# Replacements in a minibinder against a Deinococci FAD-binding protein

The target was an FAD-binding PCMH-type domain-containing protein from Deinococci.

Target sequence: MEVHAADQYLVAPGEADLLEVHARLAGTGLFPPFPPVELPGGVGGLVARGGFAQTFFFPAEVLGLTFRTPKGRRVRAGGVVVKNVQGYDLVRLFVGSFGLLGQAEEVVLRLRPGRAQAFLRRPFSGSFPRLVPTPRFLFALEDEEGPWLYAYHFGHPKEVERFREAFGGEEARPLDLRPRFPRGLGLGEGPLWDLRFRYQDGGASPPPPPTFLRLARVL

Starting minibinder sequence: MTSEEYVEMLERIVEILSDDGIMNLKEAGYADDEGVKELFELREDLKRFIRRWKREERRRRGQ

Computed backbone of the complex, before any changes:
């Protein structure tokens, strides 16, 4: 895993742990495009699922990737430092494909600057609130005490303080959810959800659309 | 993969990302309205790249 702080990106292997990325960036003033929550499948799995918990357009945060297609080809897409005319814009096809177009071997992620951060939780009312300022990440997780709403934000100290005041609640610790999903993270009516999906242990992938099946035969 | 083979692969991708293909991705939940817009833009970018490559290839061959 390579952090390119001056250019505000990192290069990670697909198997890299999400919490390890957060630990590597601690104290740098740079933040990855996912909350401090470990999930099955590492960085590659996160990209294949189209992110987790974000309130922004996640595909824009993936600057490049190398993936192995169903036919066994290695495809390089995008890039920050070198124009890659051979892999132009295939990043947007892979992100959110749930592995139907292959497996990510290496990912280039945009990093965002911030001088403050907050990871908070409060009891979840059953619907996601509209918050001002909008935190970068928002998700729900059910445990024995009931469902909790989690929010993670970073940026300018004053904006983070306004977020803390608007959200309330209590400090949250980084989460390792792999023990909750030993069969993998899939779609279903389980204990974890964000603005896009609800997840369960060993849940399904979305039904493959005919377009993705056709792409898989080309790639 | 040769440059010609790569461009042929891109042409197949453009064909697959027809209006119906992109809307199929939306109907299946792989794209929201923002994603649909981005896929249409991707298709147009690929078309422009392919046209540019073919024009430069003809120039190189002295046509």
């Amino acid at each position: 895993m390579e952090v390119h702080a001056a250019d505000q990106y990192l290069v990670a292997p697909g198997e890299a742990d999400l919490l390890e990325v957060h630990a590597r960036l601690a104290g740098t003033g740079l933040f990855p495009p996912f909350p401090p929550v470990e999930l099955p499948g590492g960085v590659g799995g996160l990209v294949a699922r189209g992110g987790f918990a974000q309130t922004f357009f996640f595909p824009a945060e993936v600057l490049g990737l190398t993936f192995r297609t169903p036919k066994g080809r290695r495809v390089r897409a995008g890039g920050v430092v070198v124009k890659n005319v051979q892999g132009y814009d295939l990043v947007r096809l892979f992100v959110g494909s749930f592995g139907l177009l292959g497996q990510a071997e290496e990912v280039v992620l945009r990093l965002r600057p911030g001088r403050a951060q907050a990871f908070l939780r409060r009891p979840f009312s059953g619907s996601f609130p509209r918050l001002v300022p909008t935190p970068r990440f928002l998700f729900a997780l059910e445990d024995e005490e009931g469902p909790w709403l989690y929010a993670y934000h970073f940026g300018h100290p004053k904006e983070v303080e306004r977020f803390r005041e608007a959200f309330g609640g209590e400090e949250a610790r980084p989460l390792d959810l792999r023990p909750r999903f030993p069969r993998g993270l899939g779609l279903g009516e389980g204990p974890l959800w964000d603005l896009r999906f609800r997840y369960q242990d060993g849940g399904a992938s979305p039904p493959p659309p005919p377009t993705f099946l056709r792409l898989a035969r080309v790639l | 993969m040769t440059s010609e083979e790569y461009v042929e692969m891109l042409e197949r991708i453009v064909e697959i990302l027809s209006d119906d293909g992109i809307m199929n991705l939306k109907e299946a939940g792989y794209a929201d309205d923002e994603g649909v817009k981005e896929l249409f833009e991707l298709r147009e970018d690929l078309k422009r790249f392919i046209r540019r490559w073919k024009r430069e290839e003809r120039r190189r061959r002295g046509q």

All structures and binding outcomes here were predicted by computation, and none was measured.

## Y30L

The starting design served as the first baseline. Leucine replaced its loop residue Tyr30, which lay against target Ser97, Phe98, Leu100, Pro206, Pro209 and Phe212 and hydrogen-bonded to the Pro206 backbone.

The computed result for Y30L was much weaker binding to the target. The variant could not be placed reliably. Leucine is hydrophobic but lacks tyrosine's ring and hydroxyl, so it probably underfilled the pocket as well as losing the hydrogen bond.

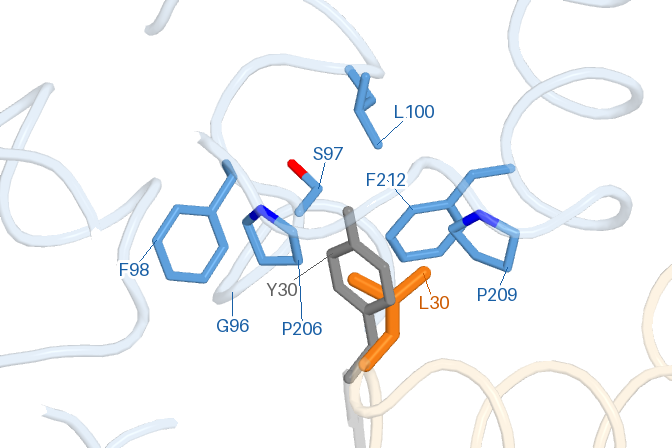
Y30L laid onto the baseline pose, with the old side chain gray, the new one orange, and target residues including Phe98, Pro206 and Phe212 blue. Only one of the repeated predictions is pictured each time, with dashes for its possible hydrogen bonds; the text goes by what most predictions agree on, which may be fewer bonds.

## Y6H, G21L and A28L

In binder helix 1, Tyr6 touched target Val85, Gln86 and Gly87 and hydrogen-bonded to the backbone from Gln86 to Tyr88. In helix 2, the Gly21 backbone hydrogen-bonded to target Thr211, and Ala28 met target Pro209.

The prediction for Y6H, G21L and A28L together was that binding was sharply down. No dependable complex emerged. Histidine may have fallen short of the target backbone, or the leucines may have crowded helix 2 off the surface; their effects were not separated.

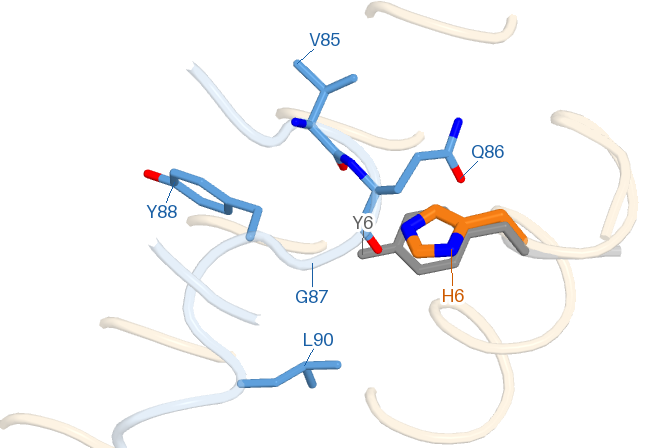
Y6H laid onto the baseline pose, near target Val85, Gln86, Gly87 and Tyr88.

## I16Q

Glutamine replaced Ile16 in binder helix 1, which rested against Arg214, Leu215 and Val218 on a target helix.

Under I16Q, predicted binding was far worse than the baseline's. The binder's position became uncertain. A polar amide probably suited this largely hydrophobic patch poorly, since burying it costs hydrogen bonds to water.

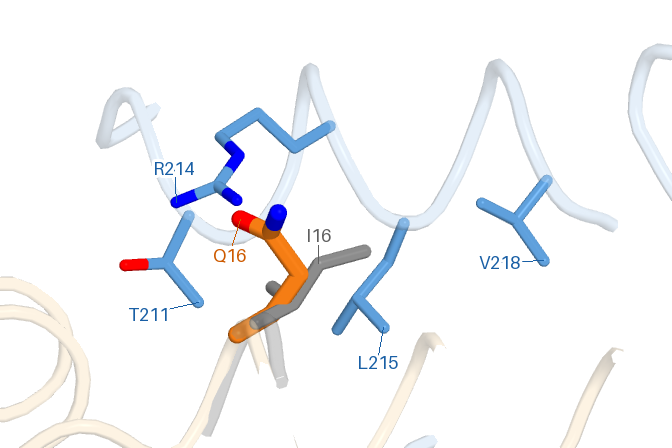
I16Q laid onto the baseline pose, beside target Arg214, Leu215 and Val218.

## M9Y

Met9, also in binder helix 1, touched target Leu219 and was changed to tyrosine.

If tested, M9Y was expected to come out far behind the baseline. Its new contacts could not be assigned with confidence. Methionine can bend to fit a surface, and a rigid, wider ring may not have fitted the same space.

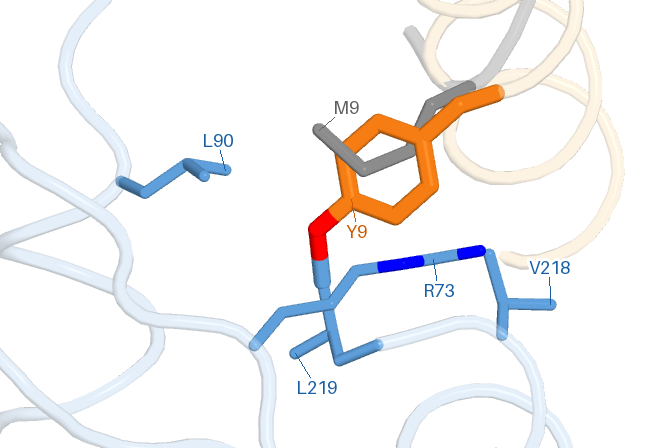
M9Y with target Arg73, Leu90, Val218 and Leu219.

## Y30A

Alanine replaced binder Tyr30, whose side chain sat among target residues including Phe98, Leu100 and Phe212 and bonded to the Pro206 backbone.

So, against the baseline, the Y30A variant was predicted to bind much more weakly. It had no reliable bound arrangement. As with leucine, the likely cause was the loss of aromatic packing, the hydrogen bond, or both.

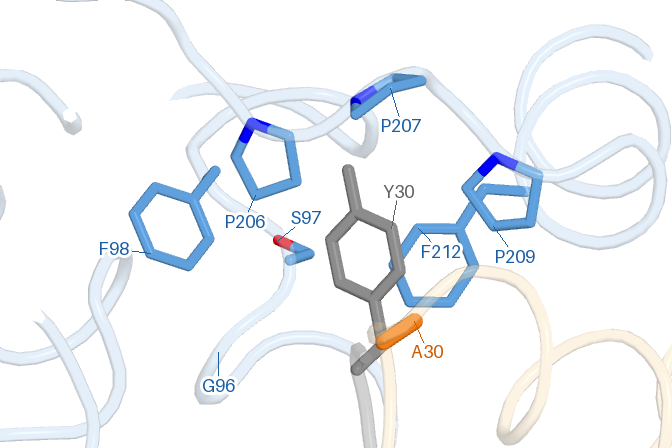
Y30A laid onto the baseline pose, among target Phe98, Pro206, Pro209 and Phe212.

## A28R

Arginine replaced Ala28 in binder helix 2, a small residue lying against target Pro209.

Binding was modelled for A28R, and the replacement hurt it. The complex was too uncertain to show where arginine went. This proline-rich stretch of the target has no acidic side chain to pair with it and may have had little room, which would also fit the variant containing A28L.

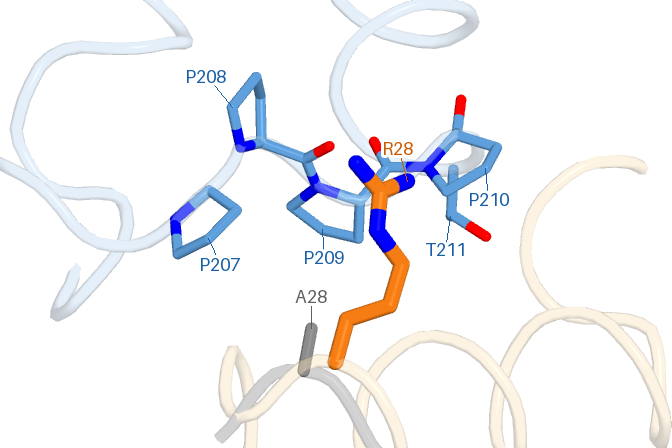
A28R laid onto the baseline pose, alongside target Pro207 to Thr211.

## I13T, Y30N and D45E

Binder Ile13, in helix 1, touched target Leu215, and Tyr30 occupied the pocket around target Phe98 and Phe212. Binder Asp45, in helix 3, lay near the similarly charged target Asp89.

Computation gave much weaker binding for I13T, Y30N and D45E than for the baseline. No trustworthy placement was found. Given the single replacements at position 30, losing tyrosine could have been enough, although threonine also reduced hydrophobic surface and glutamate kept the negative charge.

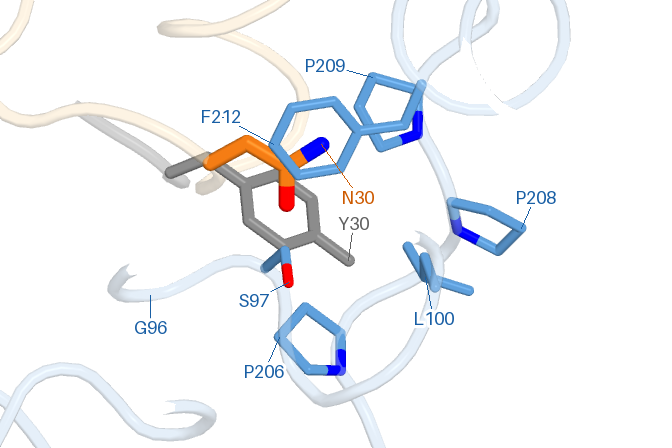
Y30N laid onto the baseline pose, near target Ser97, Leu100, Pro206 and Phe212.

## E15M, L17M and L42N

Glu15 in binder helix 1 had no consistent target contact. The binder's loop residue Leu17 touched target Leu93, while Leu42 in helix 3 met target Asp89 and Leu93.

The computed call for E15M, L17M and L42N was that binding fell far below the baseline's. The bound geometry was unresolved. Asparagine may have spoiled the hydrophobic cover over target Leu93, but either methionine could also have contributed.

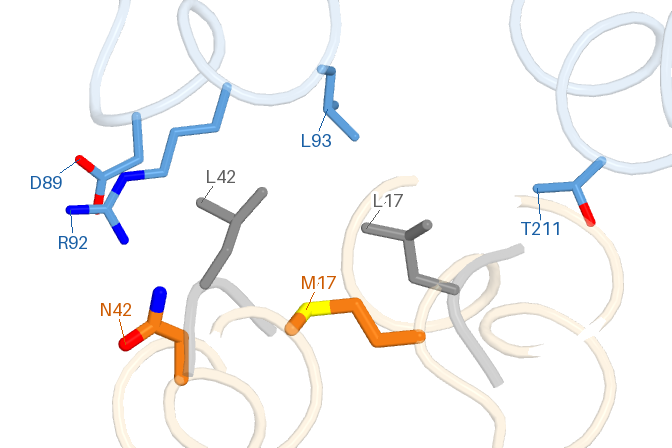
L42N and L17M laid onto the baseline pose, with target Asp89, Arg92, Leu93 and Thr211.

## I13Y

Tyrosine replaced binder Ile13, the helix 1 residue against target Leu215.

Under I13Y, modelled binding to the target was worse. The variant gave no dependable contacts. The ring may have been too bulky between the helices; a preference for a medium-sized aliphatic residue would also fit the variant containing I13T.

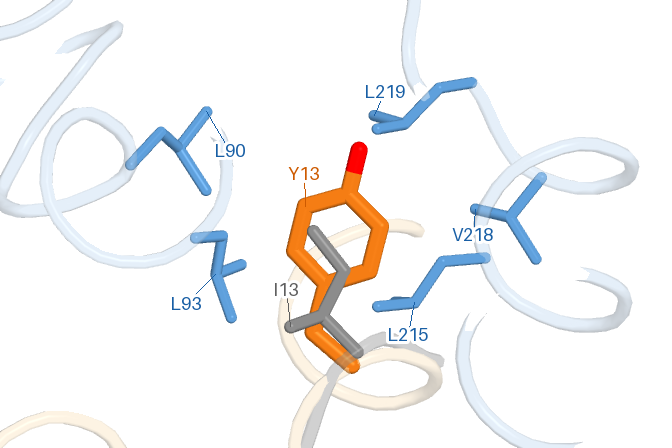
I13Y laid onto the baseline pose, near target Leu90, Leu93 and Leu215.

## I16S, L25A and D45L

Binder Ile16 contacted target Arg214, Leu215 and Val218, and Leu25 in helix 2 covered target Pro209, Thr211 and Phe212. Binder Asp45 sat near target Asp89.

In a test, the variant with I16S, L25A and D45L would be expected to trail the baseline by a wide margin. Its position on the target was unclear. Shrinking two hydrophobic side chains plausibly outweighed any relief of charge repulsion at position 45.

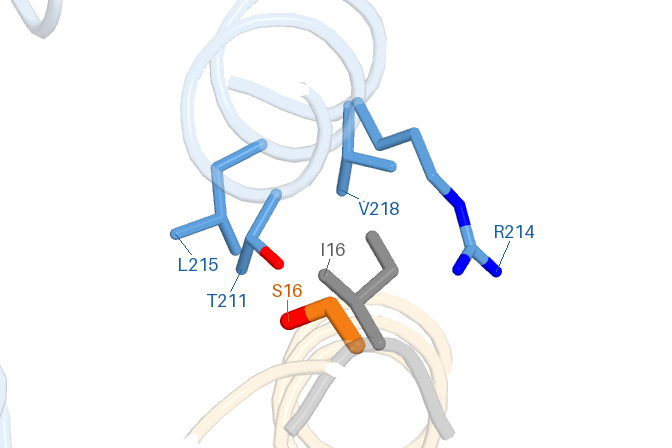
I16S laid onto the baseline pose, beside target Thr211, Arg214, Leu215 and Val218.

## G21Y

Tyrosine replaced Gly21 in binder helix 2, whose backbone hydrogen-bonded to target Thr211.

So, the G21Y variant versus the baseline: predicted binding was far weaker. No convincing complex was obtained. Having no side chain probably let glycine bring the backbone close to the target, an explanation consistent with the variant containing G21L.

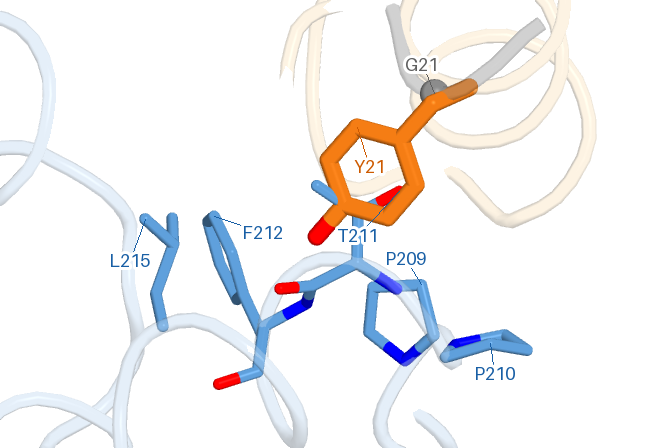
G21Y laid onto the baseline pose, near target Pro210, Thr211 and Phe212.

## E15K

Lysine replaced Glu15 in binder helix 1, reversing the charge of a residue with no steady partner on the target.

Binding was evaluated for E15K, which was predicted to help. Lys15 only grazed target Arg214, and binder Arg12 now lay near target Lys71. Both pairs had like charges, so the contacts did not explain the gain. This variant became the baseline.

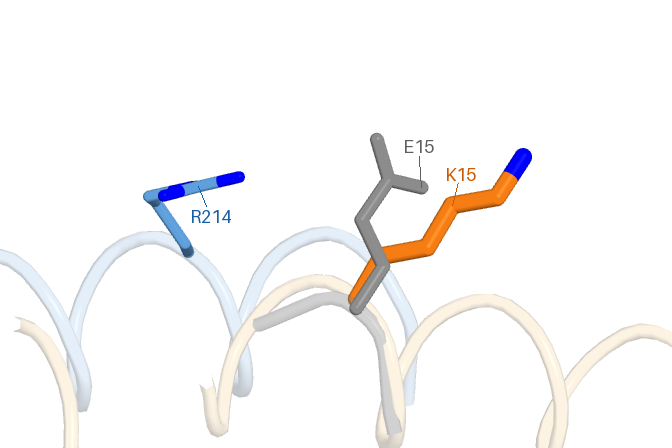
E15K with target Arg214.

## E38D

Aspartate replaced Glu38 in binder helix 3, which lay against target Phe57 and Arg92 and formed a salt bridge with the arginine.

The computed result for E38D was tighter binding than the baseline's. Asp38 kept these contacts, binder Leu42 gained one with target Arg92, and binder Arg12 was no longer close to target Lys71. The shorter acid may have let helix 3 settle closer while preserving the salt bridge. E38D was carried forward with E15K.

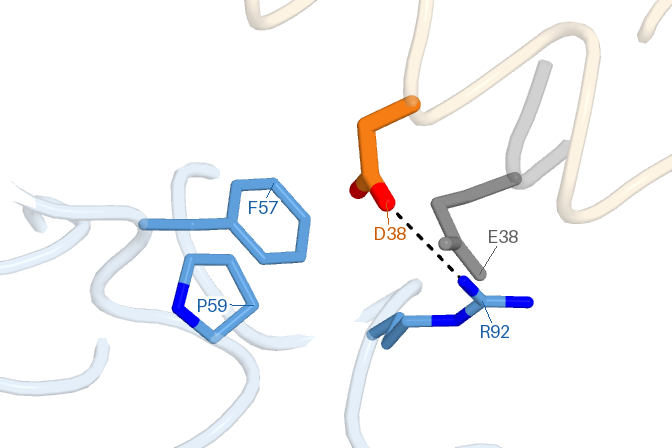
E38D with target Phe57, Pro59 and Arg92.

## D32W

Tryptophan replaced Asp32, a binder loop residue without a lasting target contact.

For D32W, the prediction was that binding was down. Trp32 reached target Arg196 and binder Tyr30 gained contact with target Gly96, but Tyr30 lost its hydrogen bond to target Pro206. Binder Arg12 also approached target Lys71 again. The large ring may have disturbed the loop, costing more than its new contact supplied. The baseline kept Asp32.

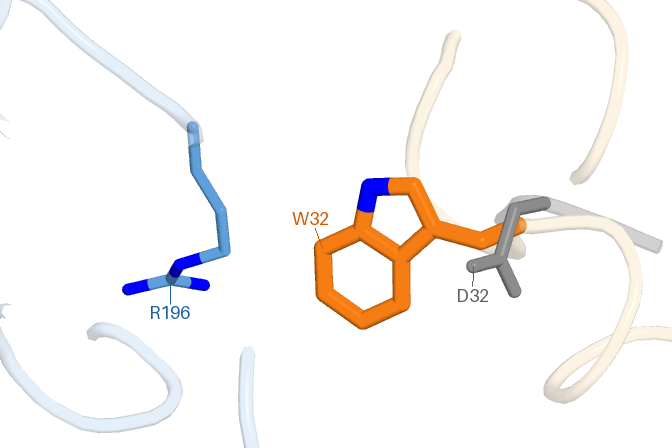
D32W beside target Arg196, with the baseline binder laid onto the new pose.

## R12L, L25I and A31M

Arg12 in binder helix 1 touched target Val218, and binder Leu25 met target Pro209, Thr211 and Phe212. Ala31, in the binder loop, had no regular contact.

Under R12L, L25I and A31M, predicted binding was better. Leu12 stayed against target Val218, Ile25 kept target Thr211 and Phe212 but lost Pro209, and Met31 brushed target Arg92 and Val95. Binder Ile16 also reached target Thr211. Leucine may have suited the valine better than arginine did, but no single replacement could be credited. All three entered the baseline.

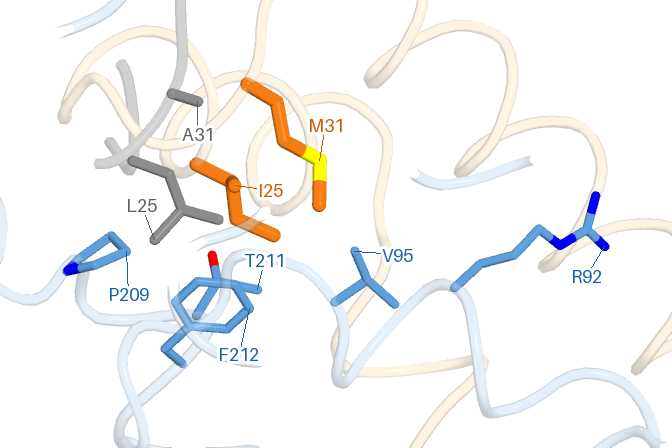
L25I and A31M with target Arg92, Val95, Pro209, Thr211 and Phe212.

## Y6L, L17W and D38M

In this baseline, binder Tyr6 only skimmed target Gly87, Tyr88 and Leu90. Binder Leu17 touched target Leu93, while binder Asp38 met target Phe57 and formed the salt bridge with Arg92.

If tested, Y6L, L17W and D38M together were expected to finish far behind the baseline. The variant could not be positioned with confidence. Methionine cannot form the salt bridge, and tryptophan may have crowded target Leu93, though the share of each replacement remained unknown.

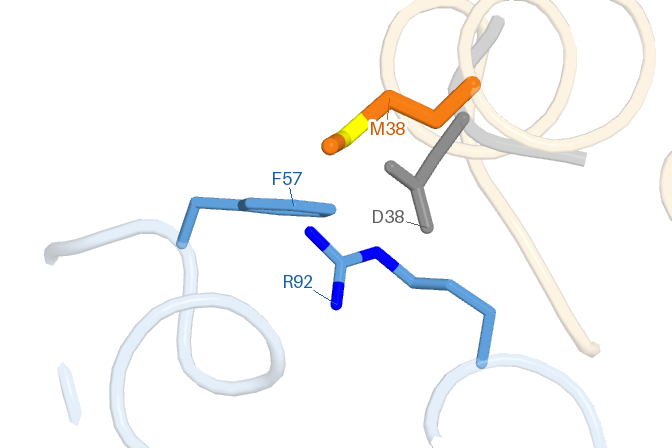
D38M with target Phe57 and Arg92.

## M1L, Y30Q and E41G

Met1, at the binder's N-terminus, touched target Arg73. Binder Tyr30 still filled the pocket by target Phe98 and Pro206, and Glu41 in helix 3 made slight contact with target Arg92.

So, compared with the baseline, the variant with M1L, Y30Q and E41G was predicted to bind much more weakly. The binder shifted: Gln30 lay against target Val75, while Leu1 and Gly41 had no stable contacts. Binder Met9, Leu10 and Ile16 lost target Leu219, Leu90 and Thr211, respectively. Losing the tyrosine anchor was a likely cause, although glycine may also have loosened helix 3. None of these replacements was kept.

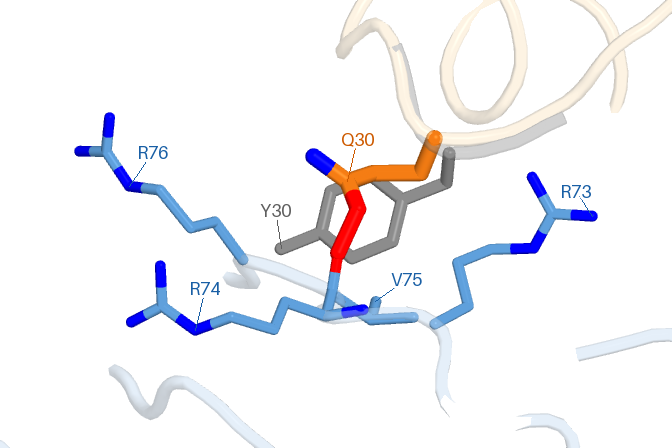
Y30Q near target Arg73 to Arg76, with the baseline binder laid onto the new pose.

## The design with R12L, E15K, L25I, A31M and E38D

The best design overall carried these five replacements. It had a confidently modelled interface and was predicted to bind far better than the starting design.

Final sequence: MTSEEYVEMLELIVKILSDDGIMNIKEAGYMDDEGVKDLFELREDLKRFIRRWKREERRRRGQ

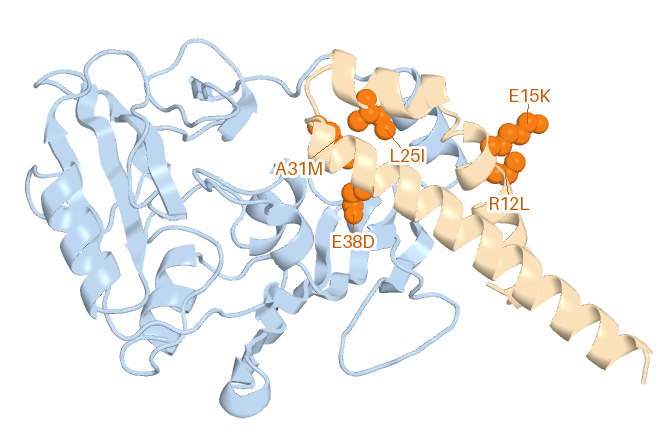
The whole final complex, with the target pale blue, the binder pale orange and the side chains that differ from the start as orange spheres.

The predictions favored tyrosine at binder position 30, filling the pocket around target Phe98, Leu100 and Phe212 and hydrogen-bonding to the Pro206 backbone. Every variant without it fared far worse. They also favored nonaromatic hydrophobic side chains at binder positions 9, 12, 13 and 16, facing target Leu215, Val218 and Leu219. Leucines at 17 and 42 covered target Leu93, and isoleucine at 25 met target Phe212, although positions 12, 17, 25 and 42 were only changed in combinations.

Near target Pro209 and Thr211, the predictions preferred small binder residues, Ala28 and Gly21. They favored an acid at binder position 38 to pair with target Arg92, with aspartate ahead of glutamate, and lysine over glutamate at 15 for no evident structural reason. The changes they disfavored were added bulk at 21 or 28, tyrosine at 9 or 13, a polar residue at 16, and tryptophan at 32, whose extra contact came with the loss of binder Tyr30's hydrogen bond.